The target was 3,4-dihydroxy-2-butanone-4-phosphate synthase from Mycobacteriaceae.

Target sequence: MRDDMVVAEISCGRAAVILDGERGALLFFAAEAASAQLLNFAIRYSSGLIHAAMRSDRLDRLRIHDQPVLPSEDRALGFTVSVDAVGTGTGISGQARAQTLRALGSAQTTPEDLVRPGHVLPVRCPHVPRNAQDLVWDRMVRIVERAGCTPVAAACRLVHDSGDVLDDAAAEDFAATFGLALVSAPQRVRVLAAGA

Starting nanobody, numbered sequentially along the chain: QVQLVESGGGMVQPGGSLRLSCAASGFTLEDNRTSWVRRAPGKGPEWVSTIDPYEGRTNYADSVKGRFTISRDNAKNTLYLQMNSLKPEDTALYYCAAMQQDNLKSHWGQGTQVTVSS

The predicted pose of the binder on its target:
């Protein structure tokens, strides 16, 4: 079954697809394995908004802070300030964003190796998922970690030529077309999990 | 056509050693990140070890660290996994996996069985 092989695919630097229902499936891979070719593929078939899902402690060590928001705003999306790796020129090309992802996926990276703002948009994964949106980001990070990679997942929402996100059926067709491993939608988890 | 073929599996007693091979044809292992993955009976796939392109930096799962060694012979286009101090929990189907960088296609072998029992 292709789901069973996702760890092997990710460990070799290949992308996989994760289902997310009506929110739209994501393409993801280990940030440490990012390449210009992977980014060009991702940009071609996605919204073009490239994320790096990663845990709070890693974001805090890198001094990557949440975006300022109004008090009335719902903070359901854990988007931080965007970043570029130093030395990436404009920061926007597939090659530049791959370099930024590799920097985010390196244990040696320091806050001074990044500039803010940039063209890769981290997503904060809290220790306890707060809502259903947190579940999909957390699952990608856990798969990347199980694959023996630094726990930073590069990810982007897949988009039809029509402009809409891919529902589960369209995402299955996409994965079959490109021979990509497919990850089932995360099960809903109650926010009051017994963490003690 | 691209092909990965694992060999070297078998039955061995606890504490024993085996060396697995993965012969590649149709693409170059040196240019690509390559991994060993195993599937134990009744369990999902478990990553074992990875070797990076060129300089060959290696990484291992905690469960095998210090006992297993991944290596690559570029002249023979072959990946190896030396497994020492084998334990019953190492019993699994072992397969190699690689992504071909120039076209982003992944390749797997069919696996070789390792059984560690008295």
């Amino acid at each position: 079954m292709r789901d069973d092989m996702v760890v092997a695919e990710i460990s070799c630097g290949r992308a996989a697809v994760i289902l997310d229902g009506e929110r739209g499936a994501l393409l993801f891979f280990a940030a440490e394995a990012a390449s210009a070719q992977l980014l060009n593929f991702a940009i071609r078939y996605s919204s073009g908004l490239i994320h790096a899902a990663m845990r709070s402690d890693r974001l805090d060590r890198l001094r990557i802070h949440d975006q300022p928001v109004l008090p009335s705003e719902d903070r359901a999306l854990g988007f931080t300030v965007s970043v570029d790796a130093v030395g990436t020129g404009t920061g926007i090309s597939g090659q530049a964003r791959a370099q930024t992802l590799r920097a985010l996926g390196s244990a040696q990276t320091t806050p001074e190796d990044l500039v803010r703002p940039g063209h890769v948009l981290p997503v904060r994964c809290p220790h306890v998922p707060r809502n259903a949106q947190d579940l999909v980001w957390d699952r990608m990070v856990r798969i990347v970690e199980r694959a023996g990679c630094t726990p930073v997942a590069a990810a982007c929402r897949l988009v039809h030529d029509s402009g809409d996100v891919l529902d589960d059926a369209a995402a299955e067709d996409f994965a079959a077309t490109f021979g990509l491993a497919l990850v089932s939608a995360p099960q809903r988890v109650r926010v009051l999990a017994a963490g003690a | 056509q691209v092909q990965l073929v694992e060999s070297g599996g078998g039955m061995v007693q606890p504490g024993g050693s085996l060396r697995l091979s993965c012969a590649a044809s149709g693409f170059t292992l040196e240019d690509n990140r390559t991994s060993w993955v195993r599937r134990a009976p009744g369990k999902g796939p478990e990553w074992v070890s990875t070797i990076d392109p060129y300089e060959g930096r290696t990484n291992y799962a905690d469960s095998v660290k210090g006992r297993f060694t991944i290596s690559r012979d570029n002249a023979k286009n072959t990946l190896y996994l030396q497994m020492n101090s084998l334990k019953p929990e190492d019993t699994a189907l072992y397969y190699c996996a690689a992504m071909q960088q120039d076209n982003l296609k992944s390749h797997w072998g069919q696996g070789t069985q390792v059984t560690v029992s008295s």

All structures and outcomes here were computed rather than measured, and real binding may differ.

## Design 1: Q101Y/D102A

We began in the binder's CDR3, where Q101 grazed target S35 and Q37, and D102 had no stable contact. As a variant of the starting sequence, Q101Y/D102A was predicted to be a weaker binder. It could not be placed reliably on the target, so no contacts explained the loss.

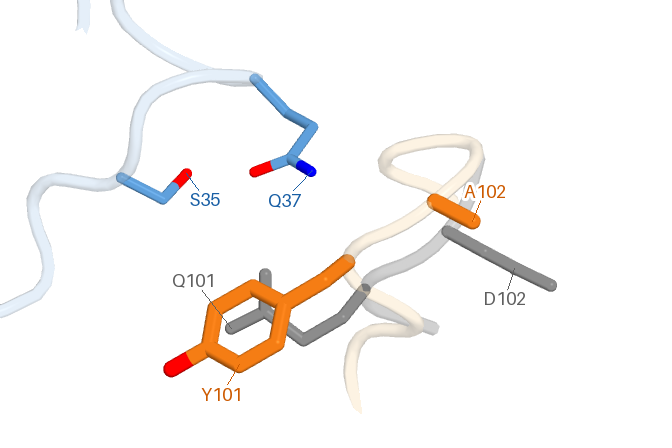
Q101Y/D102A near target S35 and Q37, with old side chains gray, new ones orange and target residues blue. In every panel, a dashed line is a polar contact in that particular model; the description keeps to bonds found in a majority of the models.

## Design 2: Q101D/D102E

Next, the lightly touching Q101 became aspartate and its unengaged neighbour became glutamate. For binding, Q101D/D102E was predicted to be detrimental. Its pose was uncertain, and neither substitution could be singled out.

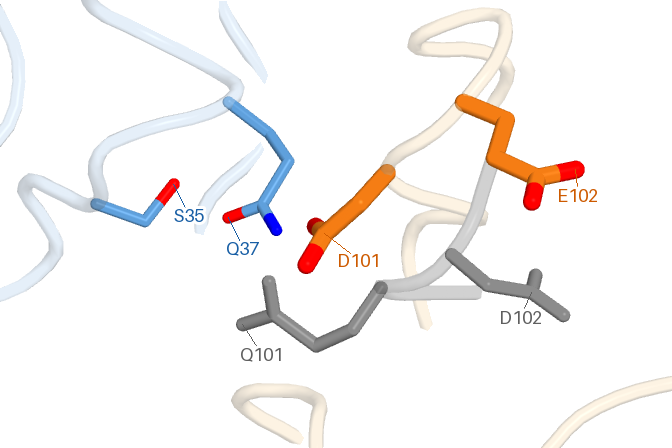
Q101D/D102E beside target S35 and Q37.

## Design 3: D102L

D102L changed only the aspartate, which had no regular partner on the target. The computed verdict was that it destabilized binding. No dependable pose emerged, although one possibility was that the loop preferred a polar residue here.

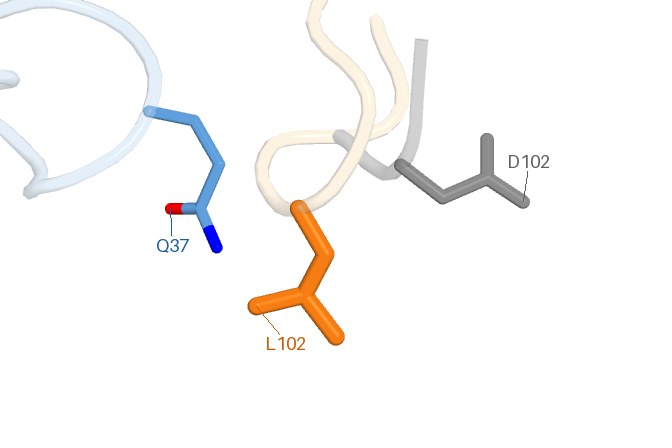
D102L with target Q37.

## Design 4: S106M

Further along CDR3, S106 hydrogen-bonded to target E9 and R14. In our computational screen, S106M was predicted to strengthen binding greatly, and it became the parent sequence.

The methionine lay against target E9, C12 and R14. Elsewhere, binder W108 lost contact with target E9, and binder D52 now sat near the like-charged target E32. The longer, nonpolar side chain probably buried enough surface to outweigh both those costs and the lost serine hydrogen bonds.

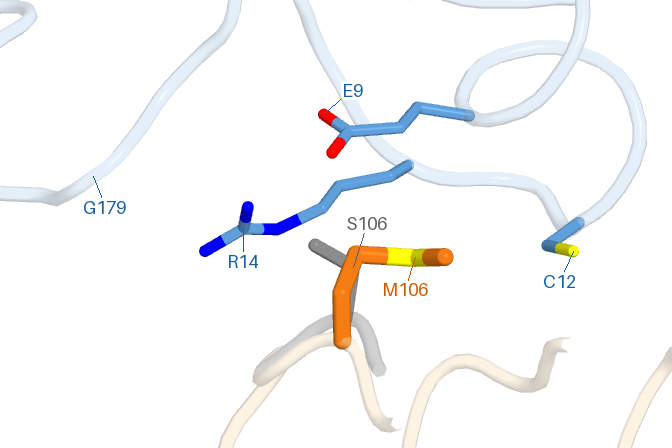
S106M among target E9, C12, R14 and G179.

## Design 5: R57S/M106S

R57S/M106S removed a CDR2 arginine with no persistent contact, along with the methionine resting on target E9, C12 and R14. The predicted outcome was a far less stable complex, with no trustworthy pose. Returning to serine at 106 could have explained this by itself, so the effect of R57S remained unknown.

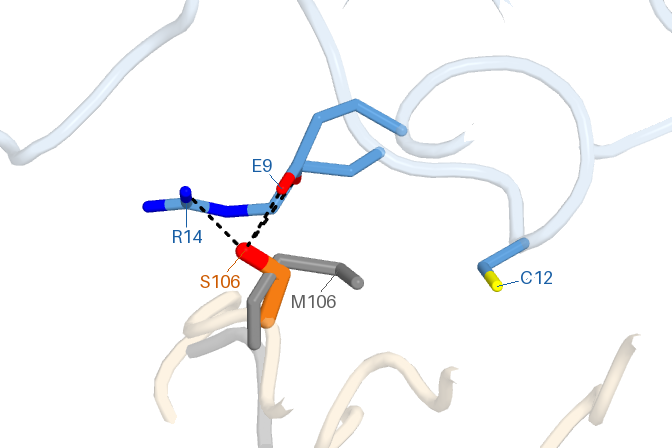
M106S with target E9, C12 and R14.

## Design 6: R33K

In CDR1, R33 leaned on target C12 and formed a salt bridge with target E32. Under R33K, interaction with the target was expected to be disfavoured. Lysine kept both contacts and also touched target A33, so the contacts offered no clear explanation. Perhaps arginine's broader charged group engaged the glutamate better.

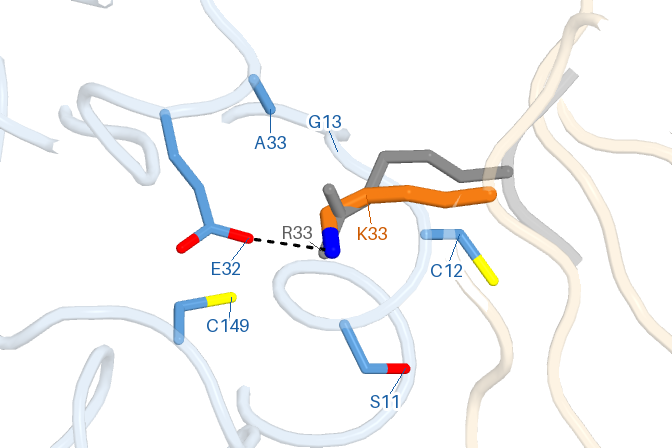
R33K near target C12, E32 and A33.

## Design 7: K105E

K105E reversed the charge of a CDR3 residue that only brushed target R14. Compared with the parent sequence, it was predicted to be a much weaker binder. Its placement was unresolved, and the old contact did not explain the drop, since an acid near an arginine might have seemed attractive.

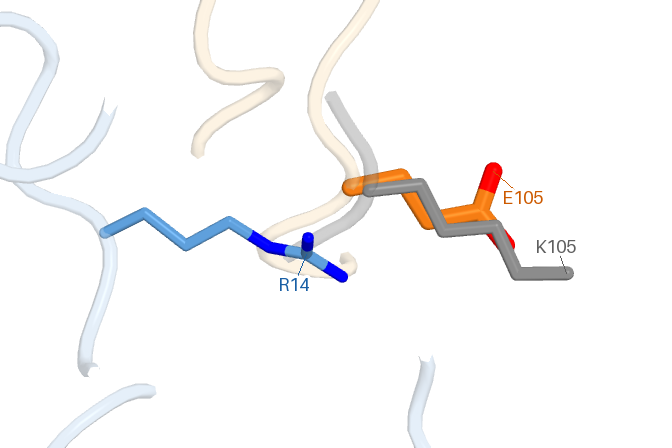
K105E overlaid on the parent's pose, with target R14.

## Design 8: M99S/L104M

In CDR3, M99 covered target loop residues G13 and R14. L104 nestled against the target's helical Q37, L38 and F41, with a backbone hydrogen bond to R14. M99S/L104M was predicted to be highly detrimental to binding.

The serine touched only target C12, while M104 kept the hydrogen bond and F41 but lost Q37 and L38. Poorer packing was the likely cause, though either substitution or both could have been responsible.

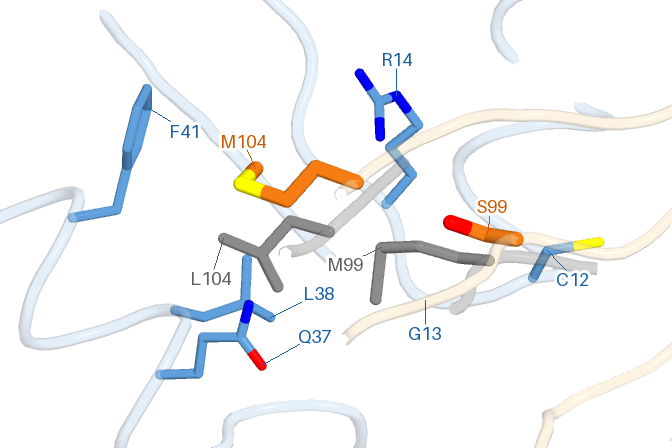
M99S/L104M with target C12, G13, R14, Q37, L38 and F41.

## Design 9: M106N

M106N put a shorter, polar amide where methionine met target E9, C12 and R14. The modelled verdict was strongly destabilizing, and no reliable arrangement was found. Together with the serine result, this suggested that nonpolar reach mattered more here than the ability to hydrogen-bond.

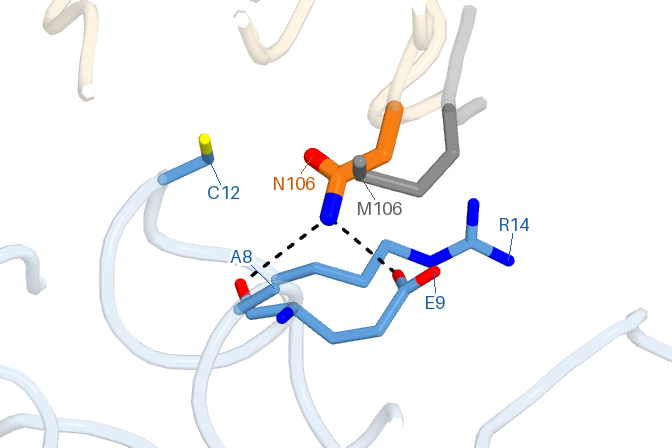
M106N beside target A8, E9, C12 and R14.

## Design 10: R33I

R33I placed a branched hydrocarbon where arginine touched target C12 and paired with E32. The screen predicted that it would weaken binding sharply. The pose was unclear, but losing the positive charge plausibly left target E32 and binder D52 close together without compensation.

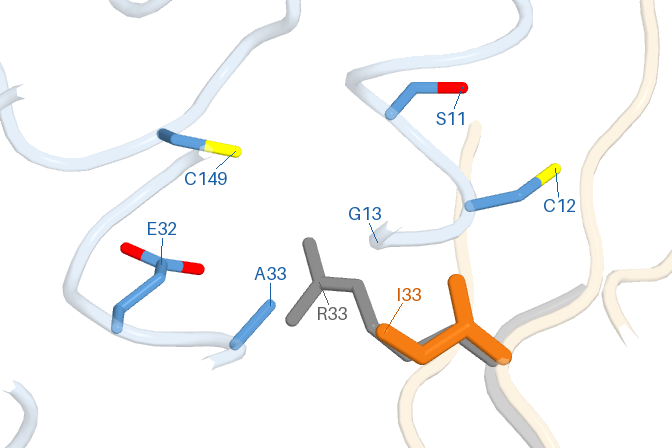
R33I overlaid on the parent's pose, near target C12, E32 and A33.

## Design 11: A97V

At the base of CDR3, A97 made only glancing contact with target C12. The computed outcome of A97V was a greatly destabilized complex. Valine did press against C12, so closer contact was no guarantee of improvement. Its extra methyl groups may have crowded a tight space.

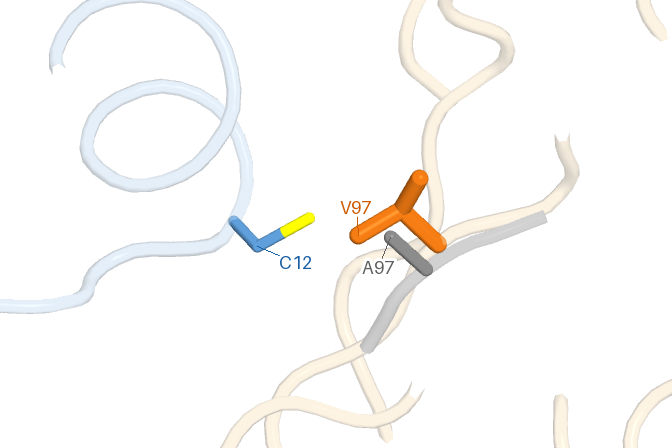
A97V next to target C12.

## Design 12: R33V/N59I

This design replaced R33, the partner of target C12 and E32, and CDR2's N59, which lay against target G148 and hydrogen-bonded to its backbone. Under R33V/N59I, interaction was expected to be strongly disfavoured. No convincing pose resulted. Neither new side chain could supply the old polar interaction, but their shares of the loss could not be separated.

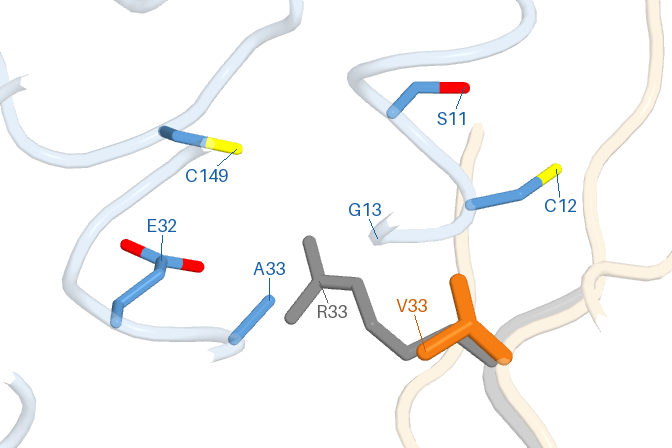
R33V overlaid on the parent's pose, beside target C12, E32 and A33.

## Design 13: R33W

R33W brought a large aromatic ring to the arginine's place beside target C12 and E32. As a variant of the parent sequence, it was predicted to bind far more weakly. Its position on the target was uncertain, but bulk apparently could not stand in for charge.

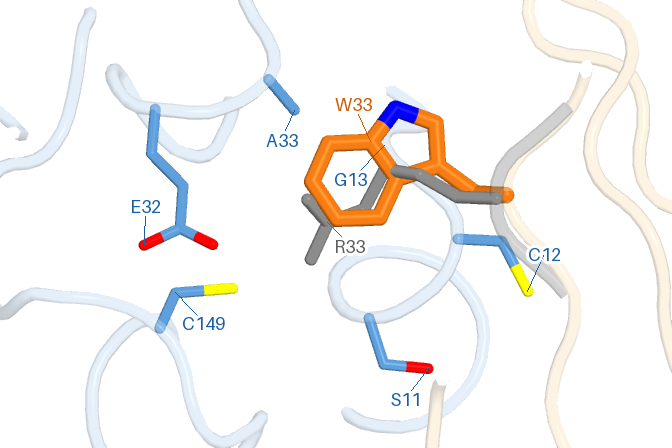
R33W overlaid on the parent's pose, with target C12, E32 and A33.

## Design 14: R33M

Methionine offered a flexible, uncharged chain where R33 contacted target C12 and E32. For binding, R33M was predicted to be very detrimental, and it gave no settled pose. Even a roughly similar shape seemed insufficient when this parent lost its positive charge beside target E32.

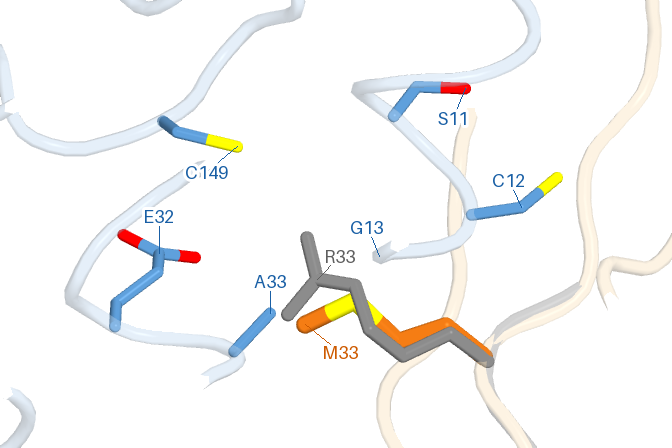
R33M overlaid on the parent's pose, among target C12, E32 and A33.

## Design 15: D52K

D52K reversed the charge of the CDR2 aspartate lying near target E32. The predicted verdict was stabilizing for binding, and the substitution joined S106M in the parent sequence. K52 formed a salt bridge with E32, so the gain probably came from turning a repulsion into an attraction.

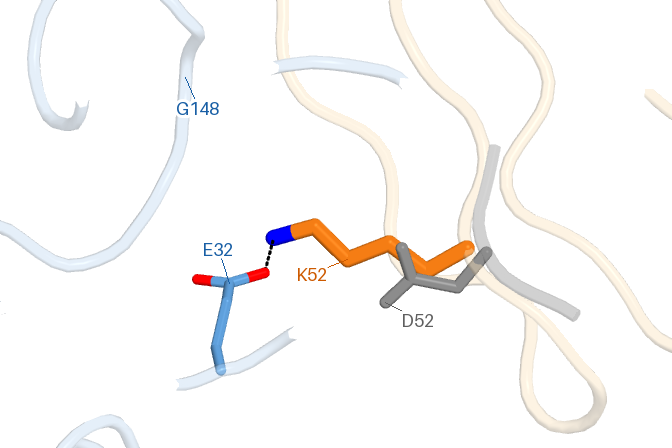
D52K with target E32 and G148.

## Design 16: R33M/T34V

In this parent, R33 touched target C12, E32 and A33 and retained its salt bridge, while its CDR1 neighbour T34 had no lasting contact. In our screen, R33M/T34V was predicted to strengthen binding, and both substitutions were kept.

M33 rested on target C12 and A33, and V34 still had no regular partner. With K52 available to pair with target E32, position 33 was presumably free to provide nonpolar packing alone, unlike in design 14. Valine might also have helped shape the loop, so neither substitution could take sole credit.

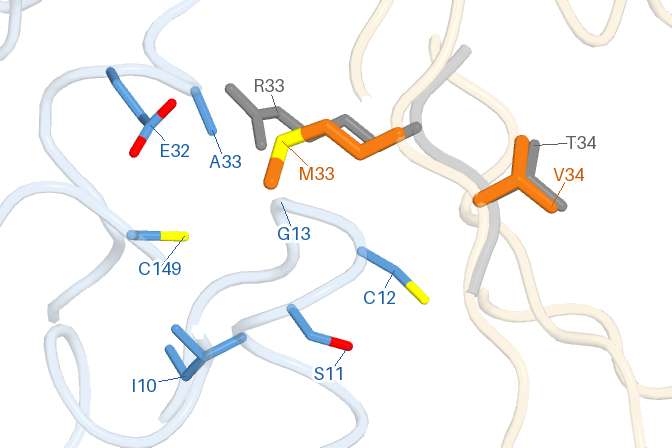
R33M/T34V near target S11, C12, E32 and A33.

## The resulting nanobody

The best design overall carried R33M/T34V/D52K/S106M. It was predicted to bind far better than the start, with a confidently modelled interface.

Final sequence: QVQLVESGGGMVQPGGSLRLSCAASGFTLEDNMVSWVRRAPGKGPEWVSTIKPYEGRTNYADSVKGRFTISRDNAKNTLYLQMNSLKPEDTALYYCAAMQQDNLKMHWGQGTQVTVSS

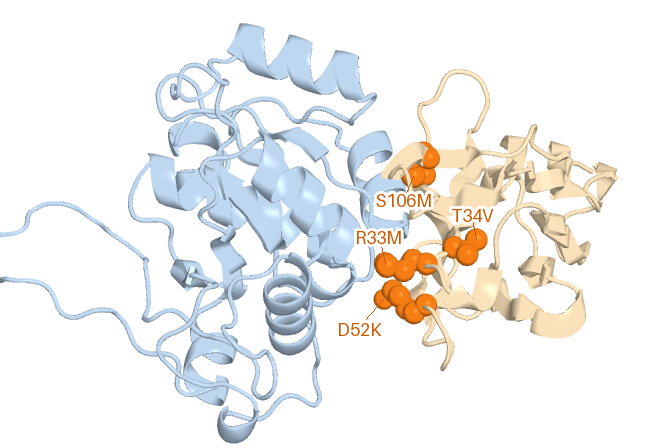
The whole final complex, with the target pale blue, the binder pale orange and side chains that differ from the start as orange spheres.

So what did this target want from a binder? The predictions favoured flexible, nonpolar side chains around target C12 to R14: binder M106 against E9, C12 and R14, and M99 against G13 and R14. Nearby, binder L104 covered target Q37, L38 and F41.

They also favoured a positive partner for target E32. Binder K52 and R57 both filled that role in the final model, and M33 was favoured only in the company of K52 and V34.

Around this centre, binder N59 and K52 hydrogen-bonded to the backbone of target G148, binder S35 to target S11, and binder Q101 to target S35. Framework residues V37, P45, W47 and W108 lined the target helix spanning D4 to S11, although they were never varied.

The predictions argued against short polar residues at binder position 106, valine at 97, glutamate at 105, the M99S/L104M pair and the substitutions tried at 101 and 102. They also warned against removing the charge at binder position 33 while target E32 had no other positive partner.